Target: acylphosphatase from Chitinophagaceae, with sequence MQKTVAITVRGKVQGVWFRRYTLEKAQQLLLTGTVRNTPDGDVAVVATGTEDQLADFIEWCWMGSPKSKVTSVTVEDKELQKFEGFEVVR

Starting nanobody (VHH), numbered sequentially along the chain: EVQLQASGGGLVQPGGSLRLSCAASGITSSINAMSWYRQAPGKQREVVATIFSSGRIYYQDSVEGRFTISRDMAKNTVYLQMNSLKPEDTAVYFCNAAVGRWMNDRYWGQGTQVTVSS

Backbone model:
Amino acid sequence: MQKTVAITVRGKVQGVWFRRYTLEKAQQLLLTGTVRNTPDGDVAVVATGTEDQLADFIEWCWMGSPKSKVTSVTVEDKELQKFEGFEVVR
Amino acid sequence: EVQLQASGGGLVQPGGSLRLSCAASGITSSINAMSWYRQAPGKQREVVATIFSSGRIYYQDSVEGRFTISRDMAKNTVYLQMNSLKPEDTAVYFCNAAVGRWMNDRYWGQGTQVTVSS
């Protein structure tokens, strides 16, 4: 059963290759969706996958990229949304 | 009501060991992650180690190889074995529990002081 979530990652998360690592992790977990930097310095993800795939991904978000310092991860359930793959967007 | 009770702090010489424990009570939902944080005077609180319900473990670089986090699921208790302690490890240590599938609800314990000094 697939679900869609919106994830906001806060901390030192821009300028640290976060979106590139996010893309790699999402592909490993077979998630679809998008990742982007926000104007207020956060990283925003919309991801579709199974509940277990999403839970594993959210655990990763708390760890972040090697140079990041993640201070907060907030997750909202969304209505199911389909994507062709996983991509970094602006 | 969820409560976390941390214990095991103390005064120890450099190179010594301590074992912290943190028991959670009042839990009505599954705990999806338990963590140890620390805060030294004048510094921001920082994560030391986390154990997730998946079994995945995270360590801060400065403690990896010296500290071990573990969990007793039956007791809802998390432990931090701290070996090869250094003066830089001196801080108040706090436990944290993240509850719910997405780990949005987080609860903090009271701190326990760890002092590493000659």

All structures and binding outcomes here are a model's predictions, not measurements.

## Candidate 1: R101K, W102E

With R101K and W102E in CDR3, the modelled interface deteriorates sharply. In the starting design, R101 forms salt bridges with target E51 and D52, while W102 lies against a largely hydrophobic patch (target V5, L54, A55, I58, V75) and hydrogen-bonds to target D77. The candidate has no reliable placement. Glutamate between acidic neighbours is a plausible cause, though neither edit is tested alone.

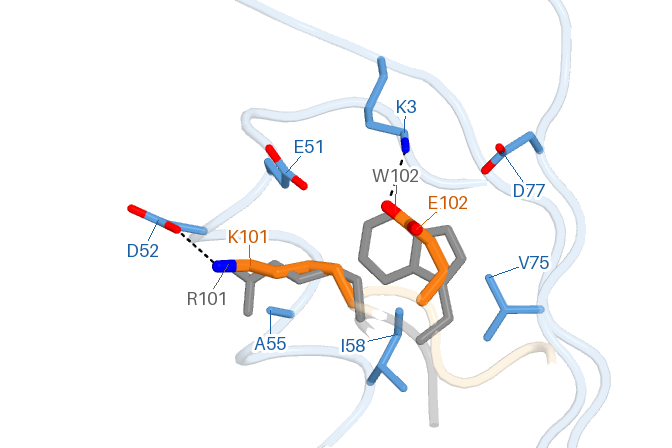
R101K and W102E near target E51, D52, I58, V75 and D77, with old side chains gray, new ones orange and target residues blue. Only one of the repeated predictions is pictured each time, with dashes for its possible hydrogen bonds; the text counts only contacts that most of the models share.

## Candidate 2: R56K, N104T

The modelled interface deteriorates with R56K in CDR2 and N104T in CDR3. Binder R56 forms salt bridges with target D56 and E59, which lysine only grazes. T104 loses the asparagine's hydrogen bond to the backbone of target V75, and the binder shifts. Either loss could matter, and the starting design remains the working design.

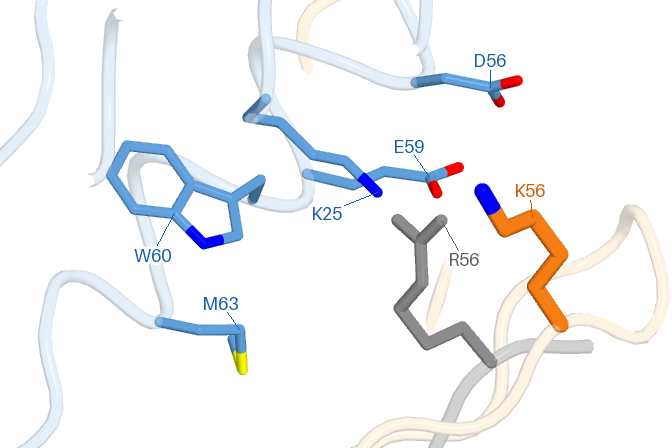
R56K beside target K25, D56, E59 and M63.

## Candidate 3: Y59L, R101L

Combining Y59L in CDR2 with R101L in CDR3 improves the modelled interface. Binder position 59 has no consistent contact before or after. L101 still rests against target E51 and A55 but gives up the arginine's salt bridges, so those appear dispensable. The contacts do not explain the gain or assign it to one edit. Both edits enter the working design.

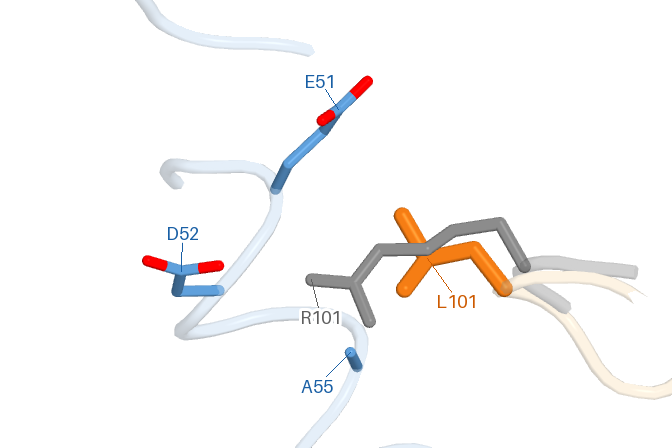
R101L beside target E51, D52 and A55.

## Candidate 4: S54I, R106N

S54I in CDR2 and R106N in CDR3 make the modelled interface deteriorate severely. In the working design, S54 hydrogen-bonds to target E59 and R106 lies against target W62. Isoleucine cannot make that bond, and asparagine has much less reach than arginine. The model cannot place the candidate with confidence, and the two effects are inseparable.

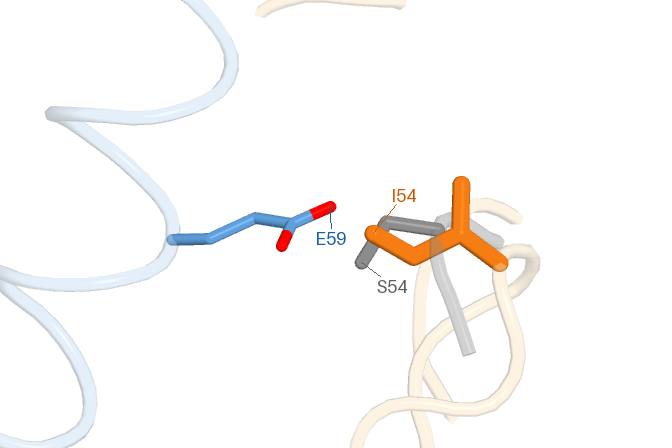
S54I beside target E59.

## Candidate 5: F52L

After the single CDR2 edit F52L, the modelled interface deteriorates greatly. Binder F52 covers E59, W62 and M63 on a target helix, and with leucine no dependable binding mode emerges. With its present neighbours, the smaller side chain probably leaves too much of that surface uncovered.

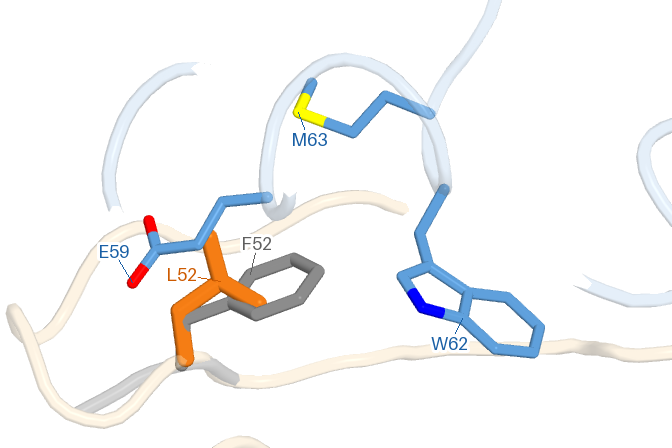
F52L, laid onto the earlier design's pose, with target E59, W62 and M63.

## Candidate 6: N104T, R106Q

This candidate carries N104T and R106Q in CDR3, and its modelled interface deteriorates badly. Binder N104 touches V75 on a target strand and hydrogen-bonds to its backbone, while R106 meets target W62. Both contacts are at stake, but the candidate's position is too uncertain to show which gives way.

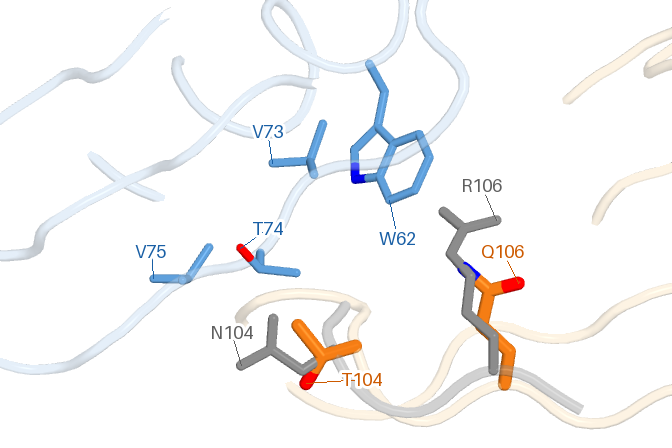
N104T and R106Q near target W62, V73, T74 and V75.

## Candidate 7: R56P, N104H

A large deterioration of the modelled interface follows R56P and N104H. Proline removes the charge that binder R56 offers target D56 and E59, and it constrains the CDR2 backbone. Histidine puts a ring where the amide of N104 meets target V75. Either could be disruptive, and no credible pose is available to tell them apart.

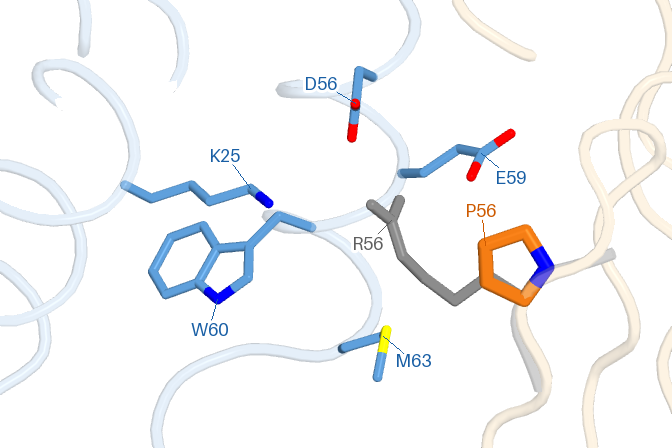
R56P, laid onto the earlier design's pose, with target K25, D56, E59 and M63.

## Candidate 8: F52I, S54K

With F52I and S54K in CDR2, the modelled interface deteriorates markedly. The pair replaces both the ring lying over target E59, W62 and M63 and the hydroxyl bonded to E59. Lysine could in principle pair with that glutamate, but the model finds no settled arrangement. As in candidate 5, losing the ring may leave a gap.

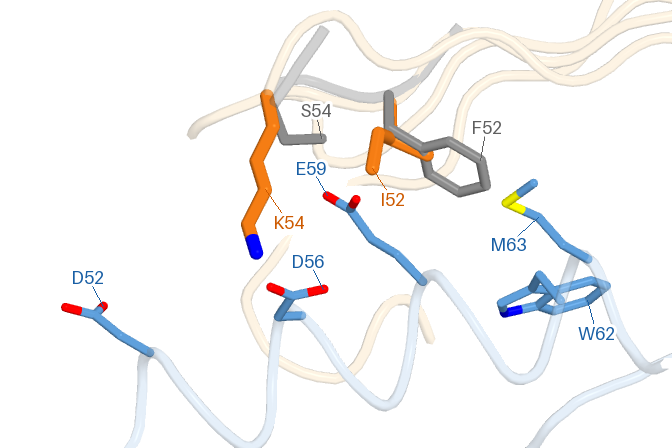
F52I and S54K, laid onto the earlier design's pose, with target D56, E59, W62 and M63.

## Candidate 9: L101I, N104R

The modelled interface deteriorates steeply when CDR3 takes L101I and N104R. Isoleucine branches closer to the backbone than the leucine resting on target E51 and A55. Arginine is much longer than the asparagine bonded to target V75. Poor fit at either site is possible, though the uncertain placement cannot confirm it.

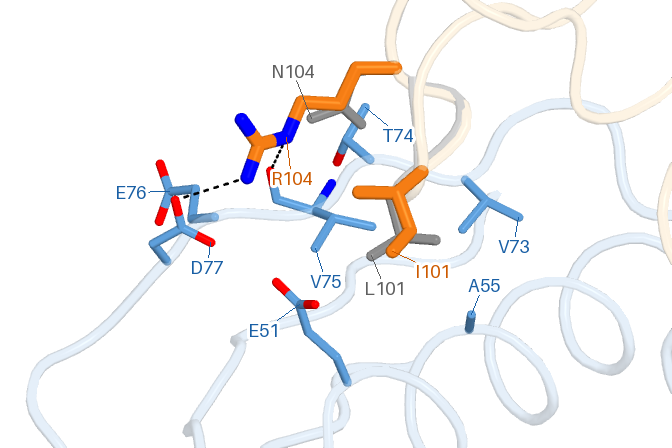
L101I and N104R near target E51, A55, V75 and D77.

## Candidate 10: R106Q

On its own, R106Q makes the modelled interface deteriorate sharply. Binder R106 lies against target W62, whereas glutamine hardly reaches it. A long, cationic side chain suits the face of a tryptophan ring, which may be why the shorter, neutral one fails to replace it. This edit could be enough to account for candidate 6.

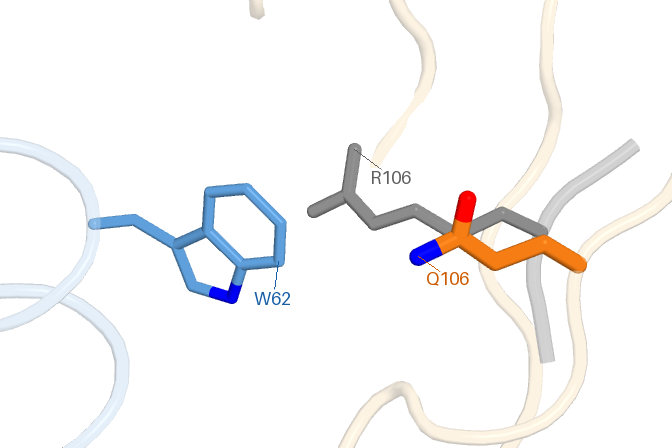
R106Q beside target W62.

## Candidate 11: T50I, F52L

Pairing T50I with F52L in CDR2 improves the modelled interface. Binder T50 has no consistent contact, but I50 reaches target E59 and M63, while L52 keeps only E59 of the phenylalanine's partners. The binder shifts, bringing its A33 against target E59 and its framework V47 against target M63. Binder S54 and R56 lose their polar links to target E59.

Since F52L alone fares so poorly, T50I makes the difference in that background, probably by covering surface the ring leaves behind. Both edits join the working design.

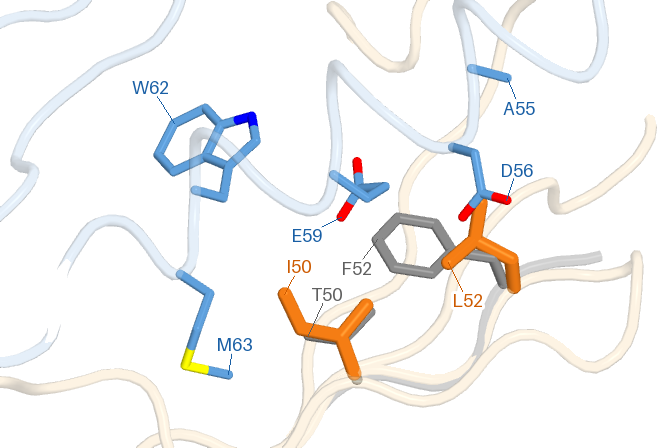
T50I and F52L, the old binder laid onto the new pose, with target E59, W62 and M63.

## Candidate 12: Y58G, L59F

Y58G and L59F in CDR2 cause the modelled interface to deteriorate heavily. In the shifted working design, binder Y58 hydrogen-bonds to target K25 and D56 and lies against K25, E59 and W60. Glycine only brushes target M63, and F59 finds no lasting partner. Losing the tyrosine is the likelier cause, although the edits come together.

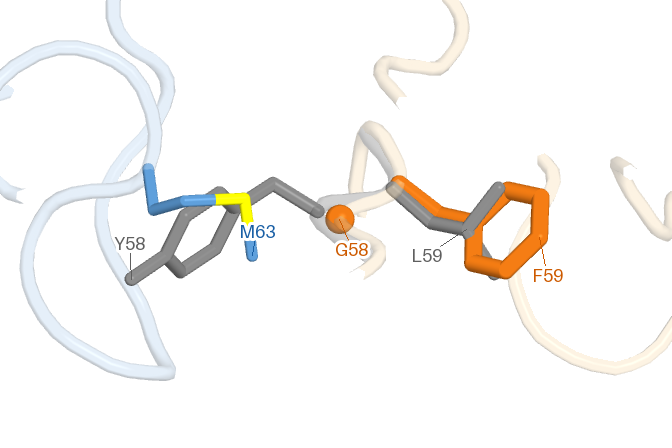
Y58G and L59F, the old binder laid onto the new pose, with target M63.

## Candidate 13: W102V

W102V in CDR3 leaves the modelled interface about the same. Tryptophan touches target K3, V5, E51, L54, I58 and V75 and hydrogen-bonds to D77, while valine retains only V75. Binder M103 also leaves the target helix, but binder N32, Y37 and L52 pick up target A55, W62 and D56, respectively. These gains may offset the losses, so the large ring appears replaceable. The edit is not kept.

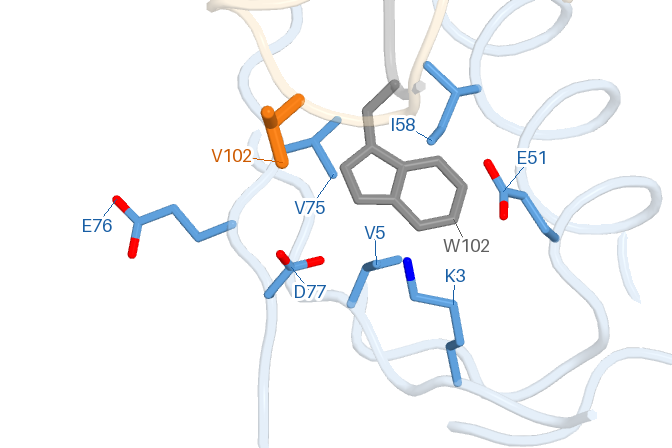
W102V near target K3, V5, I58, V75 and D77.

## Candidate 14: L101I, R106S

The modelled interface deteriorates greatly with L101I and R106S in CDR3. Binder L101 touches target E51, and R106 now forms a salt bridge with target E59 as well as meeting W62. The candidate cannot be positioned reliably. Serine can fill neither of the arginine's roles, which fits candidate 10, but isoleucine may contribute too.

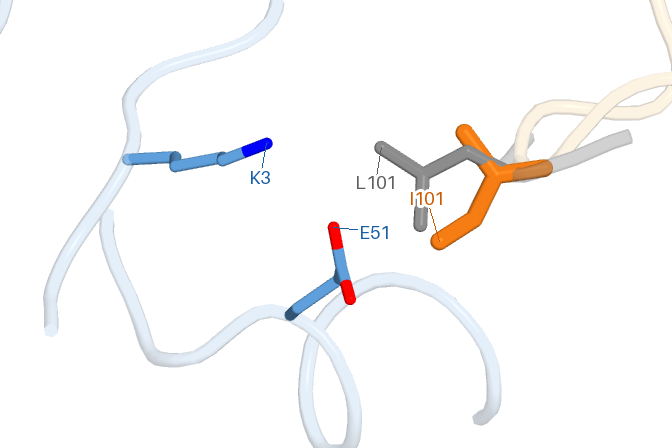
L101I beside target K3 and E51.

## Candidate 15: S35R, Y58F

With S35R in CDR1 and Y58F in CDR2, the modelled interface deteriorates severely. Binder S35 only skims target E59, whereas R35 forms a salt bridge with it and touches W62. However, binder R106 loses its own bridge to E59, suggesting that the arginines compete. F58 still lies on the target helix but lacks the tyrosine's hydrogen bonds to target K25 and D56. Either loss may outweigh the new salt bridge.

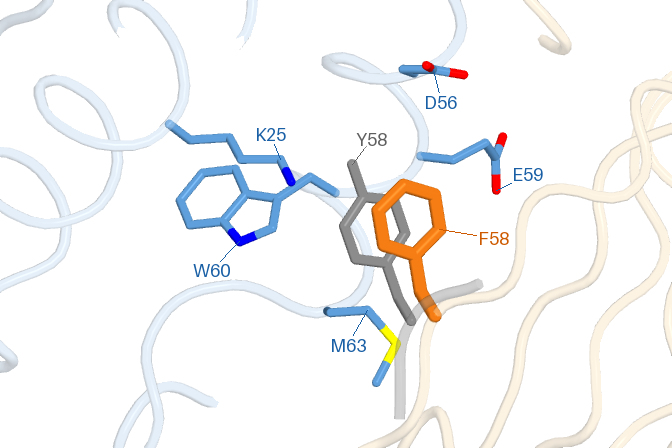
Y58F near target K25, D56, E59, W60 and M63.

## Candidate 16: Y58V, L59P

Introducing Y58V and L59P into CDR2 brings a large deterioration of the modelled interface. V58 meets target W62 instead of bonding to K25 and D56, and P59 touches target K69, where leucine only grazed M63. The binder moves, taking its A33 and I50 off target E59. Losing the tyrosine's anchorage or reshaping the backbone with proline could each drive this move.

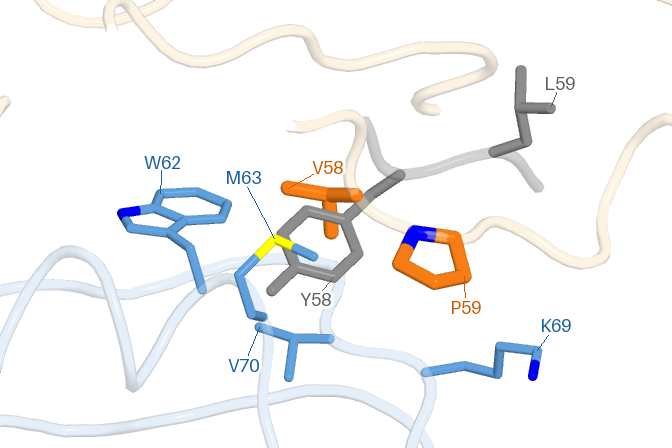
Y58V and L59P, the old binder laid onto the new pose, with target W62, M63 and K69.

## Candidate 17: L59I

The modelled interface is essentially unchanged by L59I in CDR2. Both side chains make only glancing contact with target M63, so a similar hydrophobic residue at this peripheral site probably has little to alter. The working design keeps leucine.

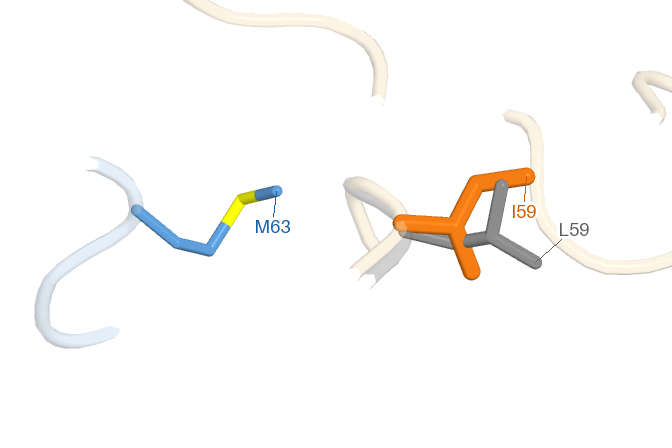
L59I beside target M63.

## Candidate 18: W102Y

W102Y in CDR3 improves the modelled interface. Tyrosine gives up the tryptophan's contacts with target V5, E51, L54 and I58, but keeps V75 and the hydrogen bond to D77, and adds a hydrogen bond to target K3. Binder L101 gains target K3 and L54, while M103 leaves target A55, I58 and E59.

Valine also shrinks this position without a gain, so the benefit plausibly comes from a ring that carries a hydroxyl to the two charged strand residues. The edit enters the working design.

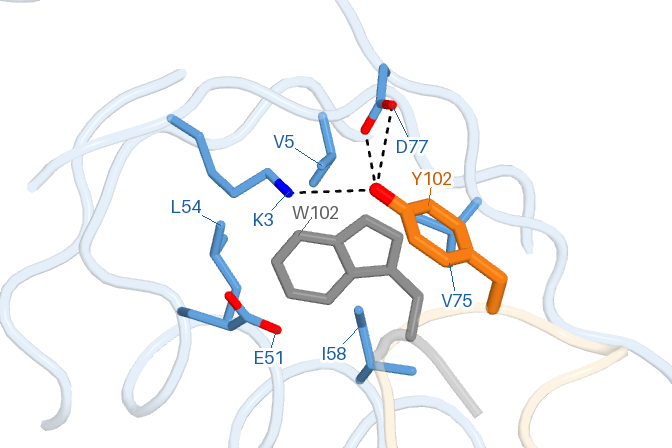
W102Y near target K3, V5, V75 and D77.

## Candidate 19: Y58H

With Y58H alone in CDR2, the modelled interface deteriorates sharply. Histidine keeps the hydrogen bond to target D56 but loses the one to K25, along with the packing against K25, W60 and M63. CDR3 contacts also rearrange, with binder L101 leaving target K3 and L54. Tyrosine's combination of reach, ring surface and hydroxyl appears necessary here, so it stays.

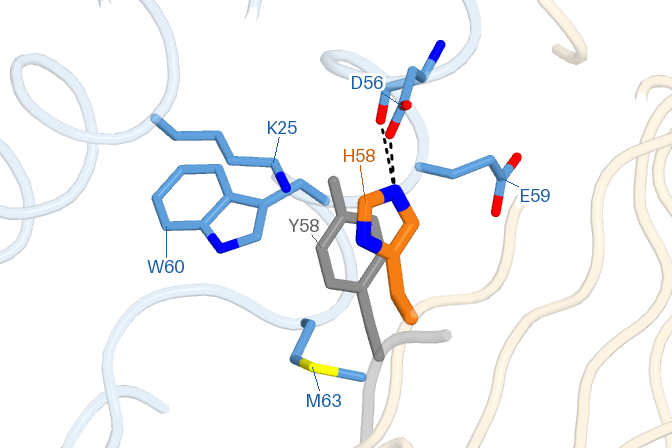
Y58H near target K25, D56, W60 and M63.

## The resulting design

Candidate 18 is the best overall, carrying T50I, F52L, Y59L, R101L and W102Y. Its interface is confidently modelled and predicted to be far better than that of the starting design.

Final sequence: EVQLQASGGGLVQPGGSLRLSCAASGITSSINAMSWYRQAPGKQREVVAIILSSGRIYLQDSVEGRFTISRDMAKNTVYLQMNSLKPEDTAVYFCNAAVGLYMNDRYWGQGTQVTVSS

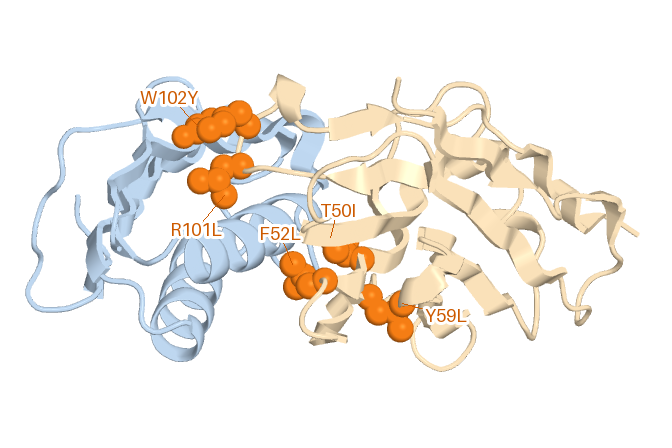
The whole final complex, with the target pale blue, the binder pale orange and side chains that differ from the start as orange spheres.

## What this target wants

The predictions favor hydrophobic cover along the target helix bearing E59, W62 and M63. Binder I50 and L52 provide it as a pair, supported by A33 and framework Y37 and V47. Toward the start of that helix, binder L101 lies over target E51, L54, A55 and I58 without needing a charge.

They also favor well-placed polar groups on large side chains. Binder Y58 bonds to target K25 and D56, Y102 bonds to target K3 and D77, and R106 pairs with target E59 while lying against W62. Binder R56 adds a salt bridge to target D56, and M103 reaches target W62, V73 and T74.

The clearest things to avoid are histidine at binder position 58, glutamine at 106, and leucine at 52 without isoleucine at 50. Every candidate replacing Y58 or R106 fares far worse in the model. Glutamate at 102, arginine at 35, isoleucine at 101 and replacements of binder S54, R56 or N104 also accompany poorer predictions, but only in paired edits, so their individual costs remain uncertain.